# A nanobody on the helical face of an AraC family regulator

The surface this nanobody covers is mostly helical, with an aromatic patch at one end and a mix of charged and greasy side chains at the other. It belongs to an AraC family transcriptional regulator from Pseudomonas sp. v388. All structures and binding effects here come from computation, not from laboratory measurement.

Target: MMNSITRPLSISQVAQGCSLSRSHFSRAFKKNTGYSPQDWFLHAKIERSKQLLESGMPITQVSLECGFADQSHFTRTFTRKTGQSPMAWRRAQIRD

Starting nanobody: QVQLQESGGGLVQAGGSLRLSCAASGRTYSIAGMGWFRQAPGKEREFVATVLWGIPGTVYADFVKGRFTLSRDNAKNMVYLQMNSLKPEDTAVYYCGAATFRNENPFGINPDYWGQGTQVTVSS

Co-folded model of the target and the binder:
């Protein structure tokens, strides 16, 4: 059972103290990083998946490690963001 | 399955500097972001700084005001917090936190893993 000293910070604890500022945080985050928080996370997942695909990790494992519900969701999202399926992208990177 | 180990804490005079380090080990490819938090006696743990994988830039809490600098060494899975112009109010236990790609909110606001903490004490 977590004690109060070591409890991790939560979204609700931050939002509780700054409810109107949650929208402000998202706008500030985008101004400073170029992404909304949600868009950043998706971008980061896709970029990490490219590295894991290059390393030879099985595509099912890549989808799991990058936080996708299953390989189908990963494939759709990856294809939408990159223009290629994960397998096609891997083949293009390995060819040389 | 990620382990975090902080180091670099200690006692320092006001105006002095310390450099904290956090080493990540285990399944480090799962890490989406790493950051620093602190907790003074009797206070809530508060965000200090975070670095996010996949984009440039670092997010700092307002109280930092340019006194702290977060940097990283991706090859070694390390993040560093350079703390300059330290004040007695900076006295706290400093924690490293890491969020994985499986985390729904990975900003370091709700990390999946915590280190054990390192004490920083700033004397007058």

Numbering runs sequentially along each chain rather than following an antibody scheme. Swaps are always in the binder, and each variant is compared with the incumbent, the best design so far.

## The CDR3 loop

Binder R102 lies against target L64 and hydrogen-bonds to its backbone, while binder I109 grazes target I11 and V14. Is R102D/I109K predicted to bind better or worse than the starting design?

Result: Worse, with no reliable pose. Aspartate cannot donate arginine's hydrogen bond and may be repelled by nearby target E65, though either swap could be responsible.

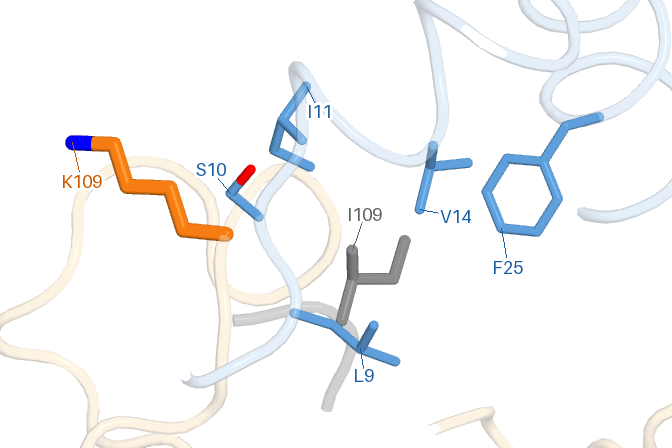
I109K laid onto the earlier pose near target I11, V14 and F25, with the old side chain gray, the new one orange and target residues blue. These views use one predicted model apiece and draw its polar contacts as dashes; the text goes by what most predictions agree on, which may be fewer bonds.

Does I109D, replacing that same lightly engaged isoleucine, leave predicted affinity intact?

Result: Yes, it stays about the same. The binder shifts and D109 rests against target S10. The isoleucine apparently contributes little here, and the starting design remains the incumbent.

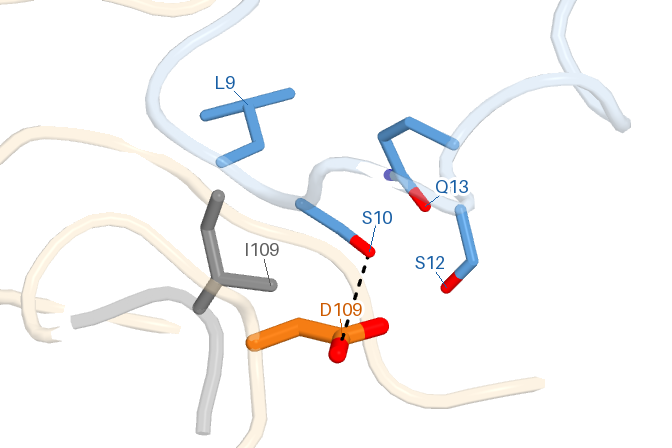
I109D near target L9, S10 and Q13, with the old binder laid onto the new pose.

R102G removes the side chain that reaches target L64. Should we expect binding to hold or change?

Result: It changes for the worse in the prediction, and the pose is uncertain. Both replacements of R102 give up its reach and hydrogen-bond donors, which probably help anchor this edge.

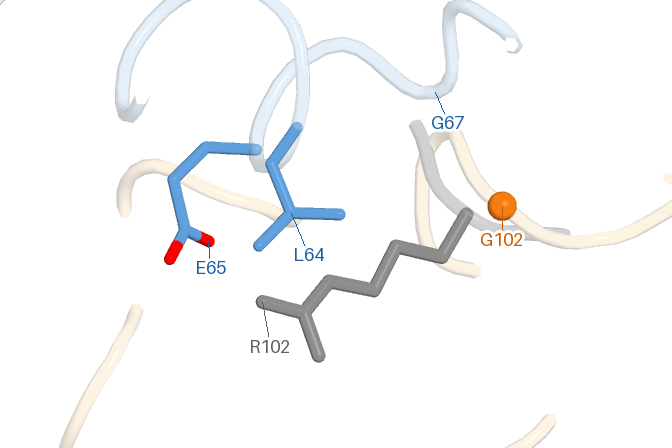
R102G beside target L64, E65 and G67.

Binder N103 only brushes target F41, whereas binder P106 sits against target W40 and F41. How does N103T/P106S compare with the incumbent?

Result: Predicted binding drops, and no dependable pose emerges. Proline both stiffens a loop and stacks well on aromatic rings, so its loss is a plausible cause, but the swaps are not separated.

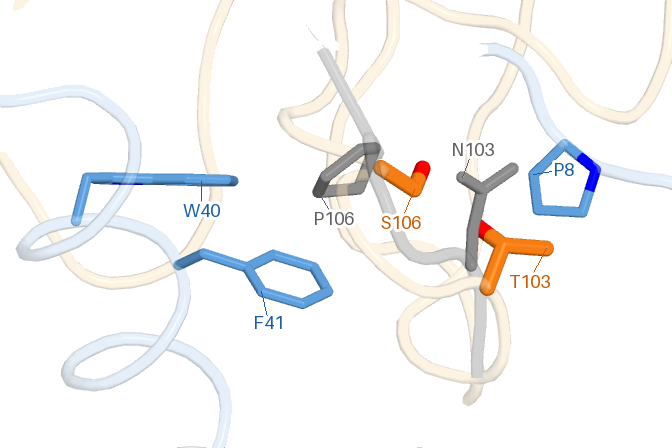
N103T/P106S near target P8, W40 and F41.

## CDR1 and the central face

Binder S30 makes only glancing contact with target R48 and E65, and binder G33 has no steady partner. Does modelled affinity stay intact with S30R/G33A?

Result: It actually increases, making this the new incumbent. In a shifted pose, R30 forms a salt bridge with target E65 as binder R27 loses its own, and binder V59 meets target F29. Position 30 may be a better place from which to reach that acid. A33 has no steady contact, though an indirect contribution is possible.

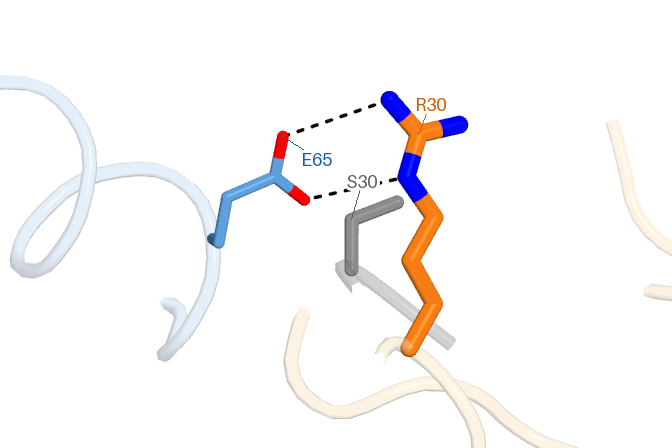
S30R beside target E65.

Binder L52 now rests on target F29 and W40, and binder F101 nestles among target A44, K45, R48 and C66. Would you expect L52I/F101Y to preserve binding or alter it?

Result: Predicted binding falls sharply. Y101 keeps those neighbors and adds a hydrogen bond to target R48. But I52 has no steady contact, and binder W53 comes away from target A44, R48 and Q51 as the pose shifts. Isoleucine's earlier branching may fit poorly, although the added hydroxyl could also displace the binder.

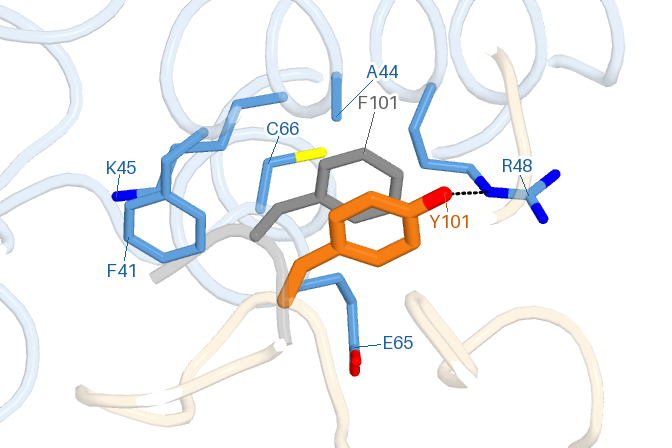
F101Y among target A44, K45, R48 and C66.

Binder Y29 lies across target L52, M57 and E65, with a backbone hydrogen bond to target R48. The binder's own L52 covers target F29 and W40. Is Y29N/L52Y a better or worse candidate to order?

Result: Far worse, by prediction. N29 keeps the hydrogen bond but none of the packing. Y52 still reaches both aromatics, yet the pose moves and binder R102 leaves target L64. Asparagine seems too small and polar for the leucine and methionine patch, and the bulkier Y52 may add to the cost.

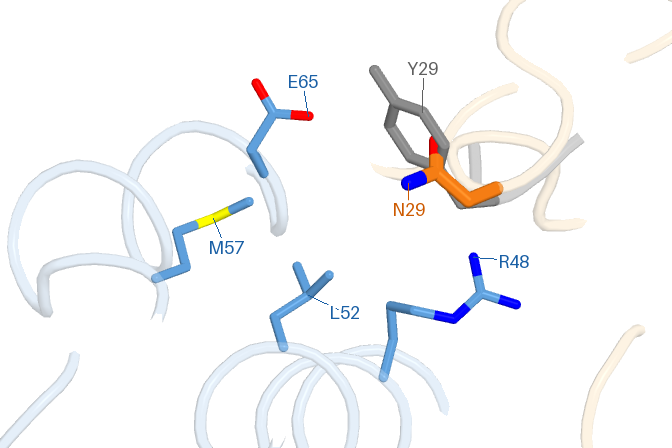
Y29N near target R48, L52, M57 and E65.

R30S/F101L replaces the arginine paired with target E65 and the ring among target A44, K45, R48 and C66. Is computed affinity left intact?

Result: No, it drops steeply, and the binder has no convincing placement. Losing a salt bridge and a broad, flat ring together may remove too much support from this end.

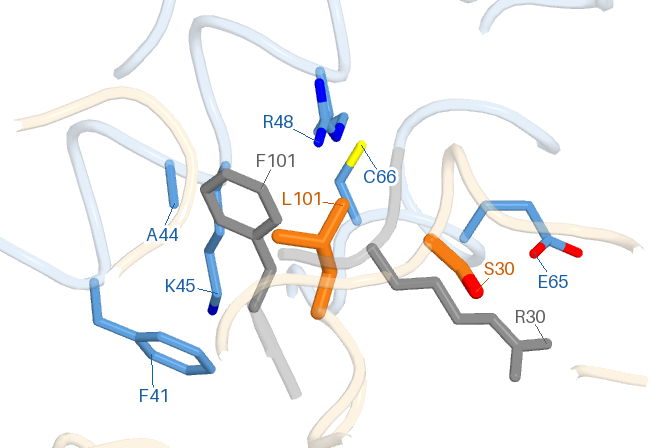
R30S/F101L near target A44, K45, R48, E65 and C66.

Y29E/F107S replaces the tyrosine on target L52, M57 and E65, and the phenylalanine against target F25, F29, P37, W40 and F41. Should binding hold or change?

Result: The prediction changes greatly for the worse, without a trustworthy pose. Both greasy patches lose an aromatic partner, and the new glutamate may also repel target E65.

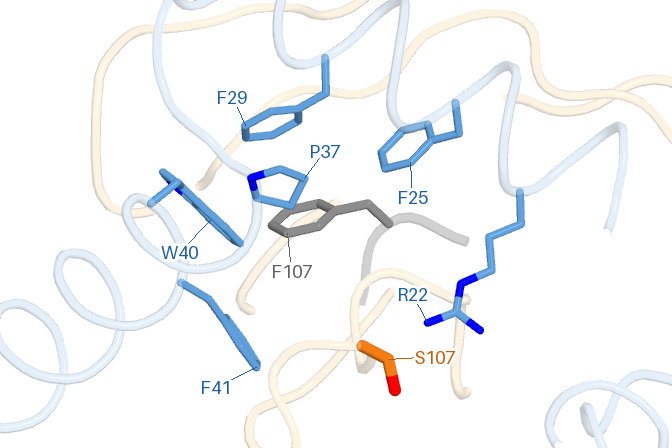
F107S laid onto the earlier pose among target F25, F29, P37, W40 and F41.

## Around target W40

Binder G108 skims target F25, and binder I109 now leans on target S21. Does G108V/I109D bind better or worse in the model?

Result: Better, and it joins S30R/G33A in the new incumbent. The pose shifts, V108 and binder A32 both settle against target W40, and D109 just reaches target R22. I109D alone was neutral in the starting design, so added cover for the tryptophan is a likely explanation, though valine is never tested alone.

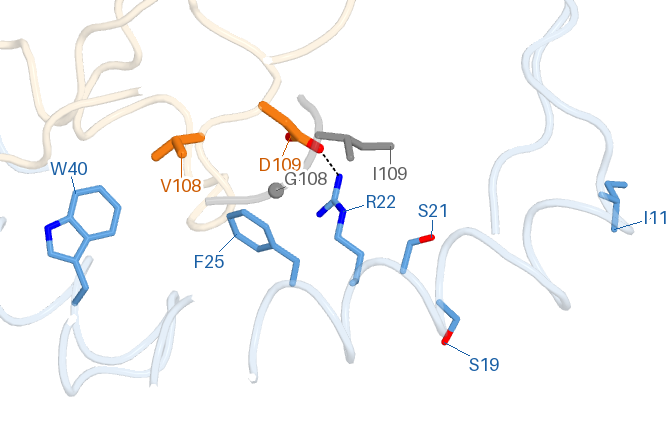
G108V/I109D near target S21, R22, F25 and W40.

R30S/D109I restores two starting residues, replacing the salt-bridge partner of target E65 and the aspartate near target R22. Does predicted affinity survive intact?

Result: No, it drops. S30 hardly reaches target E65, although binder R27 resumes its bridge. I109 moves against target W40, and binder V59 loses target F25. This suggests that at least one of the two charged residues is useful.

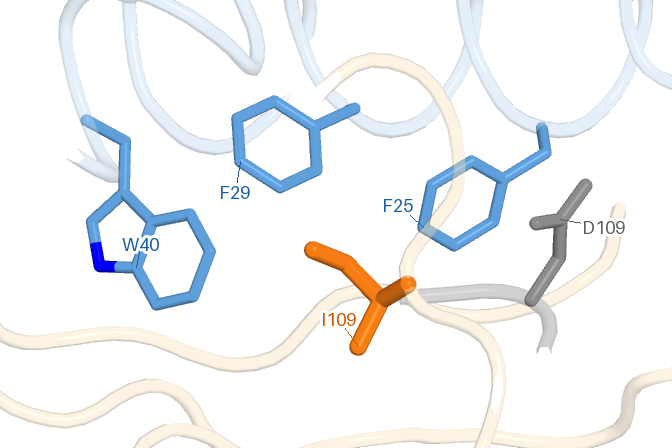
D109I near target F25, F29 and W40, with the old binder laid onto the new pose.

L52K changes only the binder leucine lying on target F29 and W40. Should we expect binding to stay put or move?

Result: Predicted binding is much weaker, with no reliable pose. Lysine probably brings a charge into a spot that needs a snug hydrophobic fit.

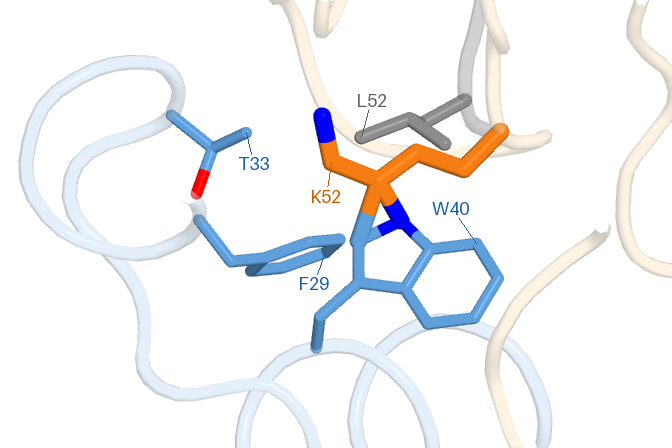
L52K beside target F29, T33 and W40.

## Along the helix bearing target R48

Binder W53 touches target A44, R48 and Q51, and makes a backbone hydrogen bond to target W40. Is W53Y the better or worse one to order?

Result: Better, according to the prediction, and it becomes the incumbent. In a shifted pose, Y53 keeps the hydrogen bond and lies on target A44, E47 and R48. A smaller ring with a polar tip may suit this partly charged surface, but the similar contacts do not settle why.

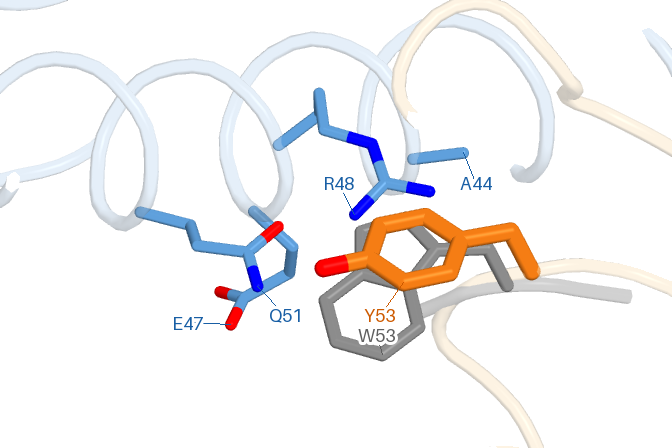
W53Y beside target A44, E47, R48 and Q51.

F101V shrinks the side chain among target A44, K45, R48 and C66. Does it leave modelled affinity intact?

Result: No, the loss is large. V101 gains a backbone hydrogen bond to target K45 but leaves A44. Binder Y53 also loses target A44, and binder Y29 stops packing on target R48 and M57. New contacts elsewhere, including binder Y53 bonding to target Q51, do not compensate. The phenyl ring probably both fills this site and positions its neighbors.

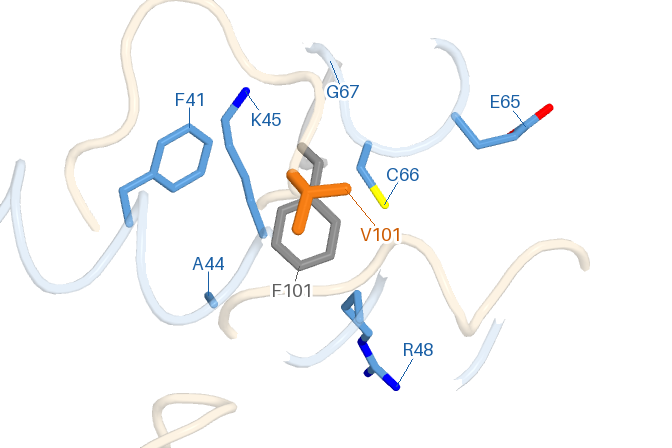
F101V among target A44, K45, R48 and C66.

Binder Y29 spans target R48, L52, M57 and E65, while binder P106 sits on target P37, Q38 and F41. Should Y29N/P106L preserve binding or change it?

Result: It is predicted to weaken binding. N29 retains only target L52 and the backbone bond to R48, and L106 loses target P37. The pose shifts, breaking a salt bridge that the incumbent makes between binder D109 and target R22. Reduced packing at either swapped position could be to blame.

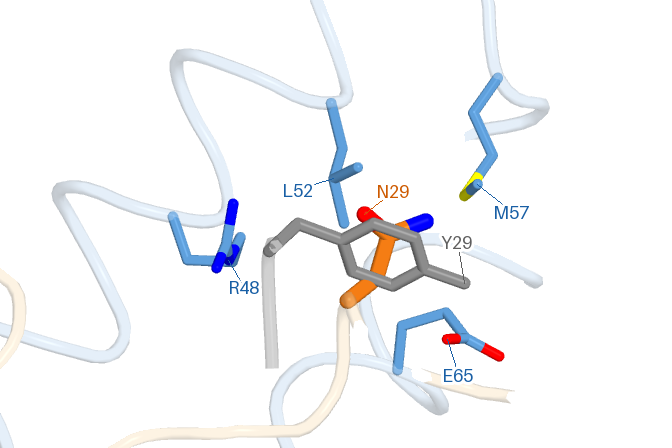
Y29N beside target R48, L52, M57 and E65.

Y53W/F101V replaces the tyrosine on target A44, E47 and R48, and the phenylalanine on target A44, K45, R48 and C66. Is predicted binding better or worse?

Result: Much worse. V101 touches all four residues, but W53 keeps only target R48 and its backbone bond to W40. As the pose shifts, binder Y29 again stops packing on target R48 and M57, and binder G54 loses its backbone bond to target H43. A larger ring at 53 apparently cannot make up for the one missing at 101.

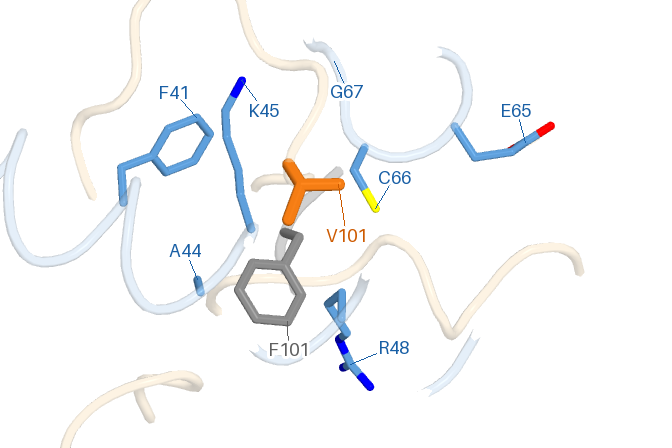
F101V near target F41, A44, K45, R48 and C66.

## What this surface wants

The best design carries S30R/G33A/W53Y/G108V/I109D. It is predicted to bind far better than the start, with a confidently modelled interface.

Final nanobody: QVQLQESGGGLVQAGGSLRLSCAASGRTYRIAAMGWFRQAPGKEREFVATVLYGIPGTVYADFVKGRFTLSRDNAKNMVYLQMNSLKPEDTAVYYCGAATFRNENPFVDNPDYWGQGTQVTVSS

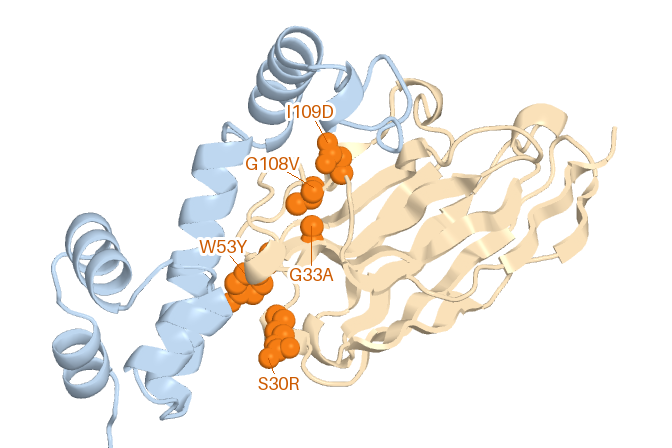
The whole final complex, with the target pale blue, the binder pale orange and side chains that differ from the start as orange spheres.

The predictions favor hydrophobic cover for the target's aromatic patch. Binder L52 lies on target F29 and W40, binder V108 on W40, and binder P106 and F107 flank target P37. Further along, they favor phenylalanine at binder 101 between target A44, K45, R48 and C66, tyrosine at 53 on the same helix, and tyrosine at 29 over target L52 and M57.

Complementary charges belong at the edges, where binder R30 and R102 pair with target E65, and binder D109 with target R22.

Single swaps argue most directly against lysine at binder 52, valine at 101 and glycine at 102. Paired swaps also caution against small polar or acidic residues at 29, 106 and 107. In these models, an extra hydrogen bond does not repay the loss of well-fitted packing.